# A minibinder for Xylariales 3beta-hydroxysteroid 3-dehydrogenase

The starting design was a 76-residue, mostly helical minibinder that laid its N-terminal strand alongside a strand of the target, 3beta-hydroxysteroid 3-dehydrogenase from Xylariales. All structures and binding effects described here were computed, not measured.

Target sequence, possibly a single domain: MSTKGTILLTGANGGLGVAVVRKIVSRPELAAYHGLYAVRESSSSQRLRSALRDATVGPHSHDIVSLDLTRLDAVRDVATTINARVAAGEIPPIRALILNAAYLEFEEQTWTAEGFDTSFAATYLGHWLLTLMLLQSVDRNYGRILVIGSSAHE

Starting binder: MVITISLKTLLEIIEIVKKNSDDLEEALVKLLIFHYNILQDEEDREIEPEDYEKYSKASEEQYKKMKKMVRKVLNS

Modelled complex:
């Protein structure tokens, strides 16, 4: 298991999420982190699994977890499990908690004239619940929360 | 774009939101407004606690719509 830290990425099977994973596994300094890759349905995460198999820079410790951000009970369960694993030393503290806009791919409305619809609001609340529950597992000195928008390609 | 927030900064922003909110529902509305507004930036940046005020603004119409949606999610 890597001792460098954990990179937790939501939306890891979406277009932007997979691009992030490919960057992680192609850079030795990033691949040394433990990857914790959250996807809506782990059994249907073919794009993510393909990116992980294409890794060529060396071993990359990772886990793929199912997380439906629109279900607050699911978010609570996943966060509780992650906190327990960090407390037990099974995975390192979170070095980067990456809140990925991949779930924006299902968004049909903006905030302007019509405002957010309920499923969009639930997804954002799911991200906040996840973040608030995981704060105890974020590295006190070097932990970062990253918010990725639709234009984040670099 | 990538918006970066340190743990310390996030905790400070959460405290500001808590002090300015009457209940959990209002606090969540403010955090969602903050989240939405930082996504409107077009350049990478690191958030400082002083930036909360910049990203906390919403029209009365936007606030009411967000509050209604948050209430629906919390009560469903």
């Amino acid at each position: 298991m890597s001792t460098k830290g954990t990179i937790l990425l939501t939306g890891a099977n979406g277009g932007l999420g997979v691009a992030v994973v490919r960057k992680i596994v192609s850079r030795p300094e990033l691949a040394a982190y433990h990857g914790l890759y959250a996807v809506r349905e782990s059994s249907s995460s073919q794009r993510l699994r393909s990116a992980l198999r294409d890794a060529t820079v060396g071993p990359h410790s990772h886990d793929i977890v199912s997380l439906d951000l629109t279900r607050l009970d699911a978010v609570r369960d996943v966060a509780t499990t992650i906190n327990a694993r960090v407390a037990a030393g099974e995975i390192p503290p979170i070095r980067a908690l990456i809140l990925n806009a991949a779930y924006l791919e299902f968004e049909e409305q903006t905030w302007t004239a019509e405002g957010f619809d309920t499923s969009f609001a639930a997804t954002y609340l799911g991200h906040w619940l996840l973040t608030l529950m995981l704060l105890q597992s974020v590295d006190r000195n070097y932990g970062r929360i990253l918010v990725i928008g639709s234009s984040a390609h670099e | 774009m990538v918006i970066t927030i340190s743990l310390k900064t996030l905790l400070e922003i959460i405290e500001i939101v808590k002090k300015n909110s009457d209940d959990l529902e209002e606090a969540l509305v403010k955090l969602l407004i903050f989240h939405y507004n930082i996504l409107q930036d077009e350049e990478d940046r690191e958030i400082e606690p002083e930036d909360y005020e910049k990203y906390s603004k919403a029209s009365e119409e936007q606030y009411k719509k967000m509050k209604k949606m948050v209430r629906k999610v919390l009560n469903s």

Binder Met1, Ile3 and Ile5 formed backbone hydrogen bonds with target Gly149, Val147 and Ile145. The binder's first helix lay against target Trp128, Leu132 and the loop around Val138, while its second and fourth helices covered a hydrophobic surface that included target Phe116, Ala121, Tyr124, Leu125 and Trp128. Each step mutated the parent sequence, meaning the best binder so far, and was compared with it.

## Step 1: Met66Gln

Met66, in the binder's fourth helix, rested on target Phe116. With glutamine there, the design came out behind in the prediction and was dropped. Gln66 only grazed target Glu114, Gly115 and Phe116, suggesting that an amide suited the aromatic ring less well than methionine.

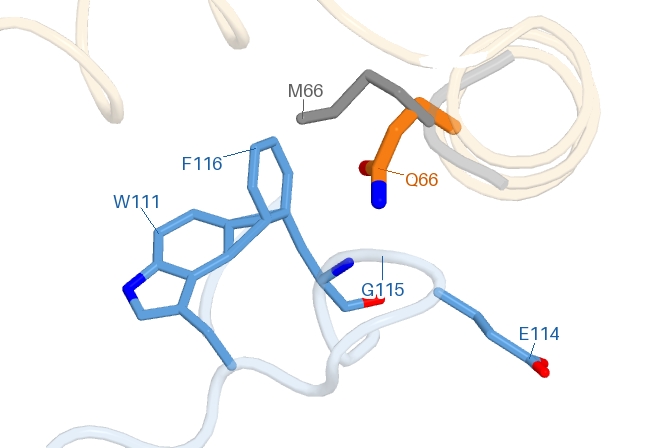
Met66Gln near target Glu114, Gly115 and Phe116, with the old side chain gray, the new one orange and target residues blue. Only one of the repeated predictions is pictured each time, with dashes for its possible hydrogen bonds; the text goes by what most predictions agree on, which may be fewer bonds.

## Step 2: Val73Leu

Farther along that helix, binder Val73 touched target Ala121, Ala122 and Leu125. Leucine came out level with the parent sequence, so valine stayed. The larger side chain met the same residues, apparently fitting without adding anything useful.

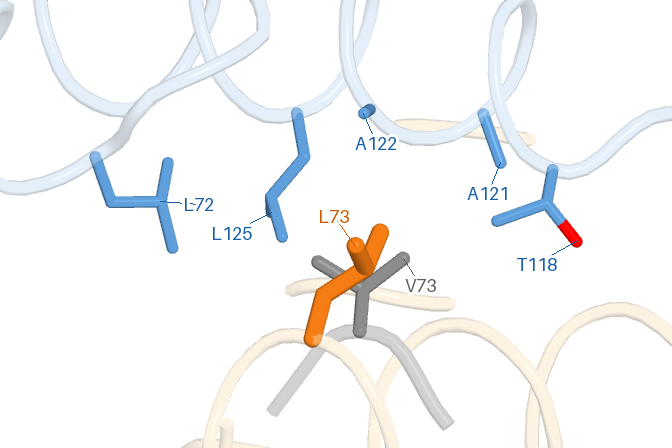
Val73Leu with target Ala121, Ala122 and Leu125.

## Step 3: His35Tyr and Gln40Asn

In the binder's second helix, His35 lay against target Tyr124 and Trp128 and hydrogen-bonded to the latter, while Gln40 had no lasting contact. The pair came out far ahead in the prediction and entered the parent sequence.

Tyr35 gave up the hydrogen bond but kept both aromatic neighbors and also reached target Leu99, His127 and Val147. Binder Leu28 and Leu32 settled onto target Trp128 too. Because Asn40 remained unengaged, the likelier cause was the larger ring filling the space between the target's helix and strands, though neither mutation was tried alone.

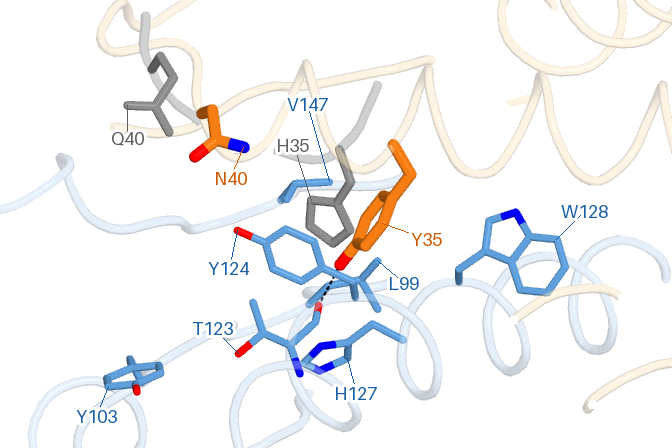
His35Tyr and Gln40Asn, with target Leu99, Tyr124, His127, Trp128 and Val147.

## Step 4: Leu10Asn and Lys72Leu

Leu10, in the binder's first helix, brushed target Thr131, Leu135 and Ile145; Lys72, in its fourth, had no consistent partner. The prediction put this variant far behind, and it was discarded. The binder's new Leu72 reached target Phe116, but its Tyr35 lost target Tyr124 and His127. A polar Asn10 among hydrophobic neighbors may have disturbed the fit, although either mutation could have been responsible.

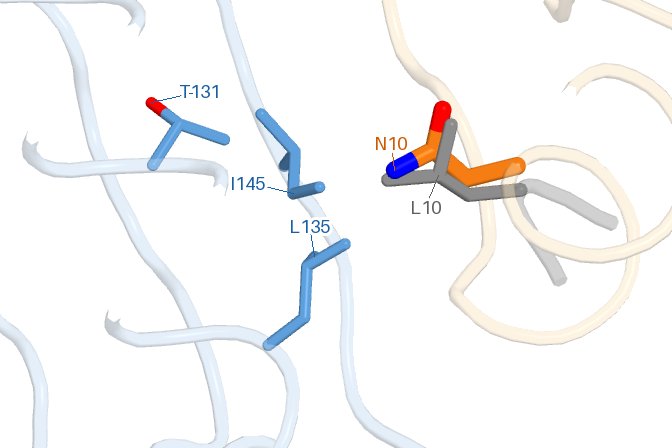
Leu10Asn beside target Thr131, Leu135 and Ile145.

## Step 5: Ile5Val

Binder Ile5 paired through its backbone with target Ile145. Shortening it to valine left the design behind in the prediction, so isoleucine remained. Val5 preserved the pairing and added contact with Ile145, but binder Leu7 lost target Val138 and its backbone bond to Gly143. The missing carbon may have helped position the start of the first helix.

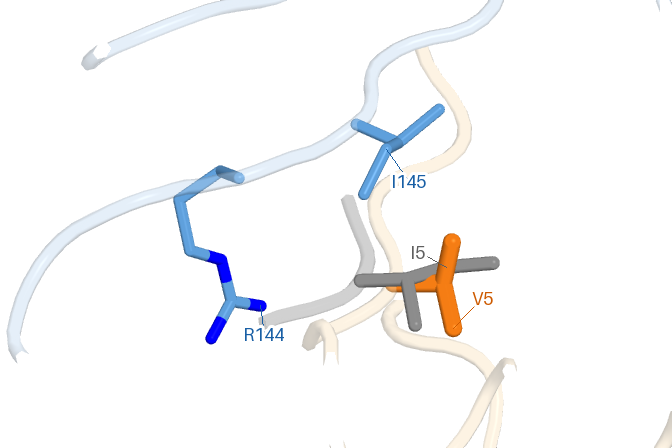
Ile5Val alongside target Arg144 and Ile145.

## Step 6: Met1Ser

At the binder's N-terminus, Met1 lay on target Gly149 and shared a backbone hydrogen bond with it. Serine came out ahead in the prediction and was carried forward. It retained that bond and added a backbone pairing with target Ser151. A small polar residue probably sat more easily at this end of the strand.

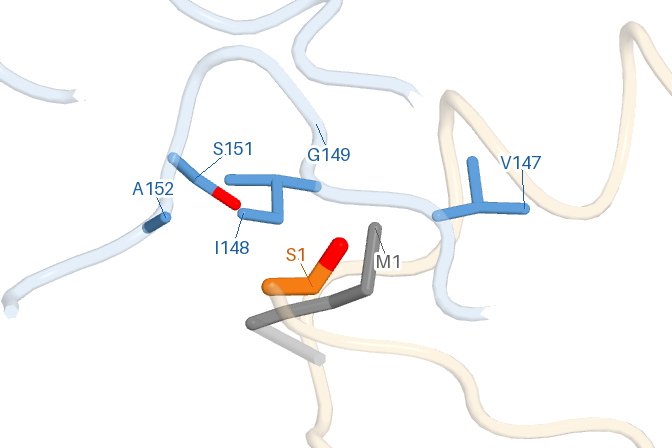
Met1Ser near target Gly149 and Ser151.

## Step 7: Ser1Leu and Met69Arg

Binder Ser1 bonded to target Gly149 and Ser151, and Met69, in the fourth helix, covered target Ala121 and Leu125. Together the mutations fell far behind in the prediction, and neither was kept. Leu1 lost the bonds to Ser151. Arg69 left its hydrophobic site for target Phe116 and a salt bridge with Asp117, while binder Leu28 and Leu32 came off target Trp128. The salt bridge apparently could not offset these combined losses.

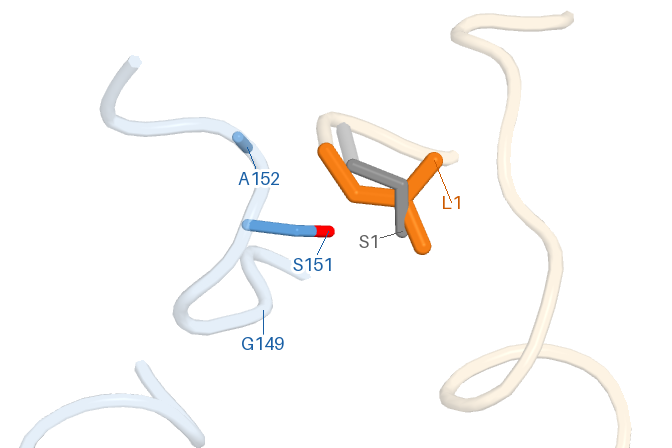
Ser1Leu with target Gly149, Ser151 and Ala152.

## Step 8: Ile3Val and Tyr36Asp

Ile3, in the binder's strand, paired with target Val147, and Tyr36, in its second helix, leaned on target Tyr124. This combination came out far behind in the prediction and was set aside. Val3 kept the pairing, and Asp36 still touched Tyr124 and gained a hydrogen bond to it, so the contacts did not explain the result. Partly burying a carboxylate was one possible cost.

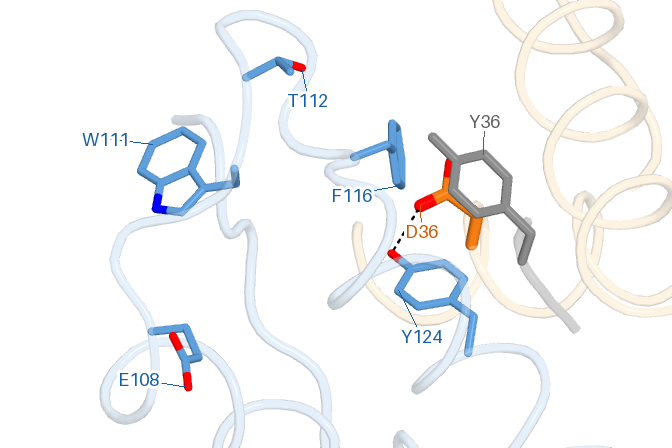
Tyr36Asp near target Trp111, Phe116 and Tyr124.

## Step 9: Leu32Val

Leu32, in the binder's second helix, sat against target Leu125 and Trp128. Valine finished far behind in the prediction, and leucine stayed. Val32 touched target Tyr124 and Leu125 but missed Trp128, and binder residues 1 and 7 lost backbone bonds. The shorter, beta-branched side chain, also less favorable in helices, probably changed how the whole binder sat.

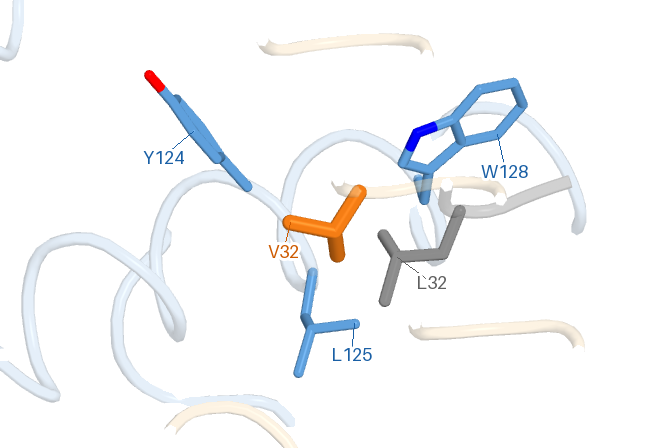
Leu32Val against target Tyr124, Leu125 and Trp128.

## Step 10: Leu7Lys

At the start of the binder's first helix, Leu7 touched target Val138 and Arg140 and made a backbone bond with Gly143. The prediction placed lysine ahead, and it joined the parent sequence.

Lys7 kept the Gly143 bond, lay along target Leu135 and Val138, and hydrogen-bonded to both their backbones. Its amine likely satisfied free carbonyls where the target's helix gave way to a loop. Binder Leu10 and Leu11 also closed onto Leu135, although Ser1 lost its pairing with target Ser151.

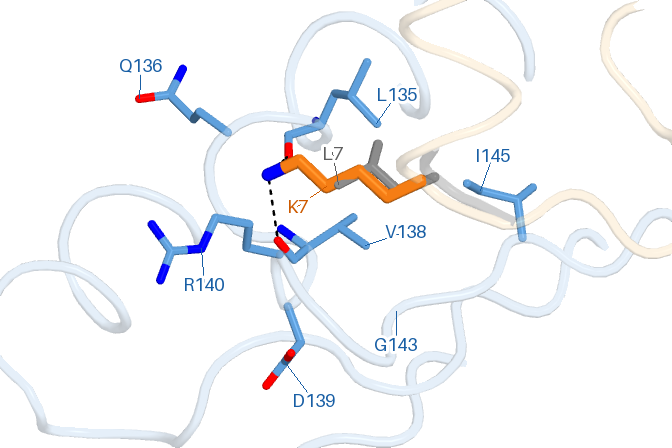
Leu7Lys with target Leu135, Val138, Arg140 and Gly143.

## Step 11: Lys7Arg

Binder Lys7, bonded to the backbone of target Leu135 and Val138, became arginine. The two came out about even, and lysine was retained. Arg7 made the same hydrogen bonds, which probably explained the tie, though it brought its positive charge near target Arg140.

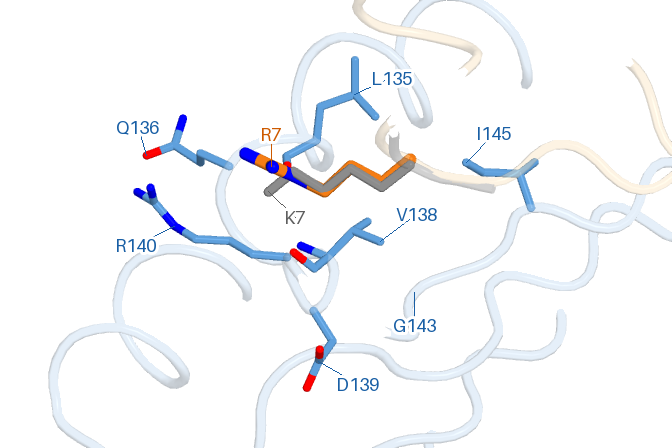
Lys7Arg beside target Leu135, Val138 and Arg140.

## Step 12: Glu46Arg and Lys65Arg

Glu46, in a binder loop, formed a salt bridge with target Arg144, and Lys65, in the fourth helix, touched target Trp111. The prediction was essentially unchanged, and the parent sequence stood. Arg46 now faced a like charge and Arg65 had no stable contact, suggesting that neither original interaction contributed much.

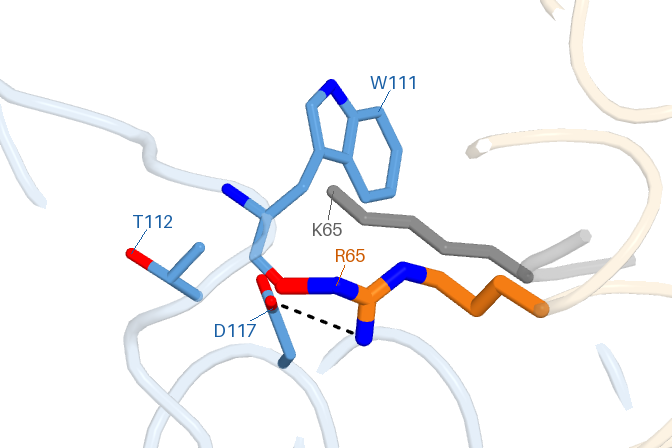
Lys65Arg near target Trp111, Thr112 and Asp117.

## Step 13: Thr4Asp and Asn40Tyr

Thr4, in the binder's strand, touched target Arg144, while binder Asn40 had no regular partner. The variant came out level and was not adopted. Asp4 gained a salt bridge with Arg144 and contact with target Leu146, and Tyr40 reached target Phe120 and Ser150. These additions may only have repaid the cost of shedding water.

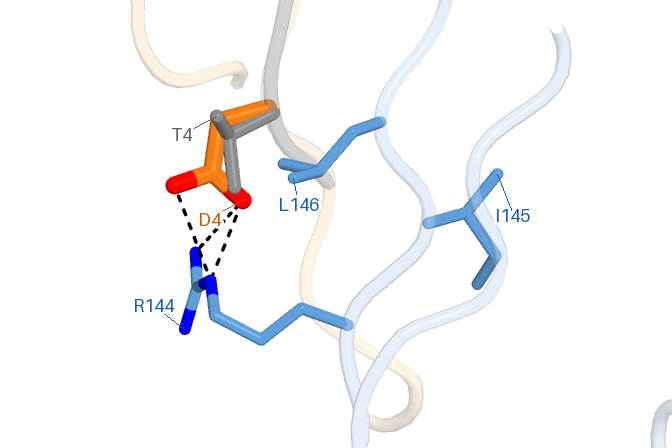
Thr4Asp alongside target Arg144, Ile145 and Leu146.

## Step 14: Leu10Met

Binder Leu10 rested on target Leu135. Methionine roughly tied with it in the prediction, leaving the parent sequence unchanged. Met10 touched target Ile145 as well as Leu135, and the site seemed to accept either hydrophobic side chain.

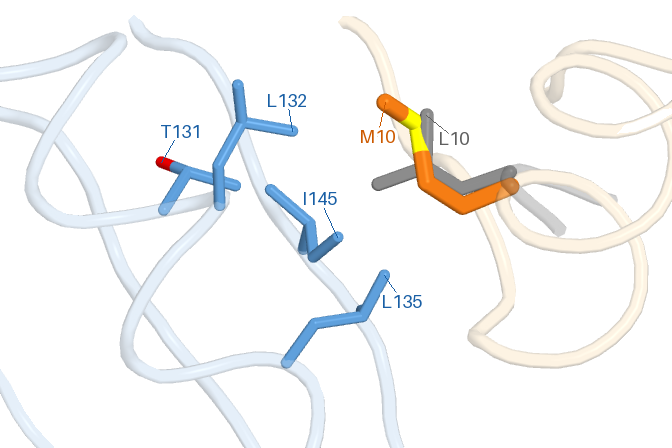
Leu10Met with target Leu135 and Ile145.

## Step 15: Ser1Gly and Met69Gln

Binder Ser1 paired with target Gly149, and Met69 by now nestled among target Trp111, Ala121, Tyr124 and Leu125. The double mutation came out far behind in the prediction and was dropped. Gly1 kept its pairing. Gln69 hydrogen-bonded to target Thr118 but held only Ala121 of its former partners, and binder Leu28 and Leu32 again left target Trp128. The resemblance to step 7 pointed to the loss of methionine, though position 1 changed both times.

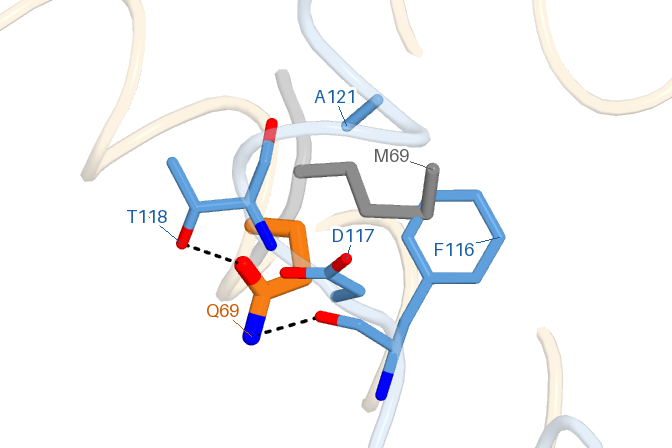
Met69Gln, with the old binder overlaid on the new pose, near target Asp117, Thr118 and Ala121.

## Step 16: Leu10Asn and Tyr35Trp

Binder Leu10 touched target Leu135, and Tyr35 sat among target Leu99, Tyr124, His127, Trp128 and Val147. This pair landed behind in the prediction and was not kept. Both new residues preserved those contacts, and Trp35 added target Thr131, leaving no obvious explanation. Asn10, shared with step 4, was a plausible cause, but crowding by tryptophan could not be excluded.

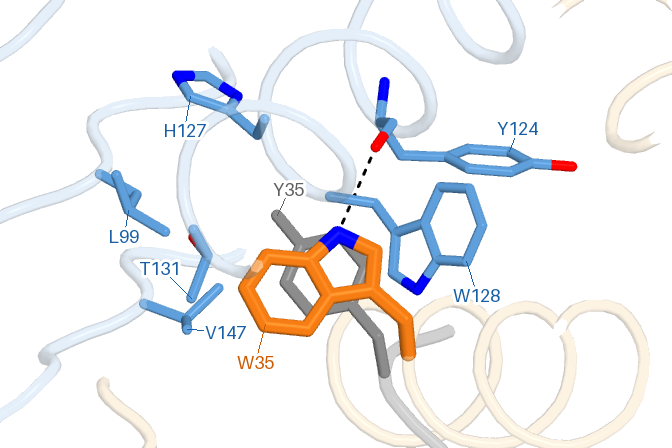
Tyr35Trp among target Leu99, Tyr124, His127, Trp128, Thr131 and Val147.

## Step 17: Leu32Met

Binder Leu32 spanned target Tyr124, Leu125 and Trp128. Methionine came out far behind in the prediction, so leucine remained. Met32 traded Trp128 for target Ala121, and binder Leu28 also lost Trp128. Taken with the valine result, this suggested that the site depended on leucine's shape as well as its hydrophobicity.

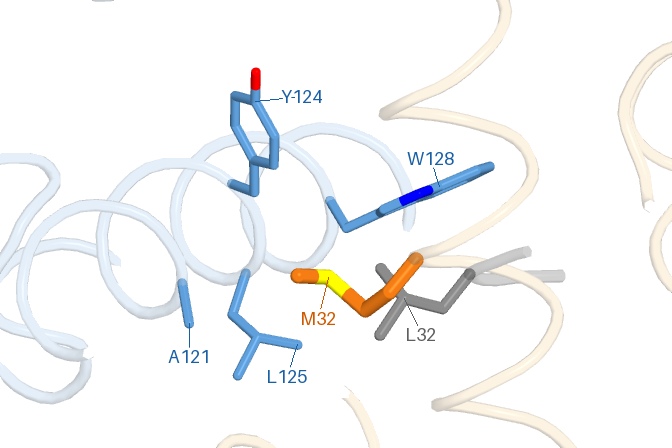
Leu32Met against target Ala121, Tyr124, Leu125 and Trp128.

## The final design: Met1Ser, Leu7Lys, His35Tyr and Gln40Asn

The best design was the one from step 10. It came out far ahead of the start in the prediction, with a confidently modelled interface.

Final binder: SVITISKKTLLEIIEIVKKNSDDLEEALVKLLIFYYNILNDEEDREIEPEDYEKYSKASEEQYKKMKKMVRKVLNS

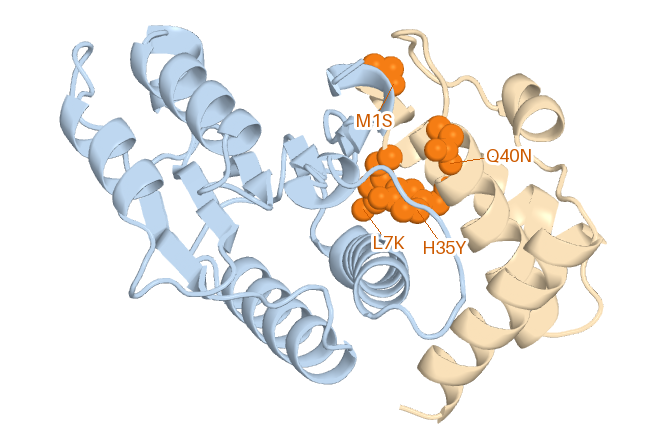
The final complex, with the target pale blue, the binder pale orange and side chains that differ from the start as orange spheres.

The predictions favored a binder strand paired with target Ile145, Val147 and Gly149, with serine over methionine at binder position 1 and isoleucine over valine at 5. At position 7 they favored lysine or arginine, long donors able to reach the backbone of target Leu135 and Val138. Over target Tyr124, Leu125 and Trp128 they favored close hydrophobic packing: leucine specifically at binder position 32 and, judging from paired mutations, tyrosine at 35 and 36 and methionine at 69. Position 10 accepted leucine or methionine, and 73 valine or leucine.

New salt bridges came with no predicted gain. The changes to avoid, by these predictions, were those that drew binder Leu32 off target Trp128, glutamine at 66 and, less certainly, polar or charged side chains at binder positions 10, 36 and 69, even when they offered new hydrogen bonds.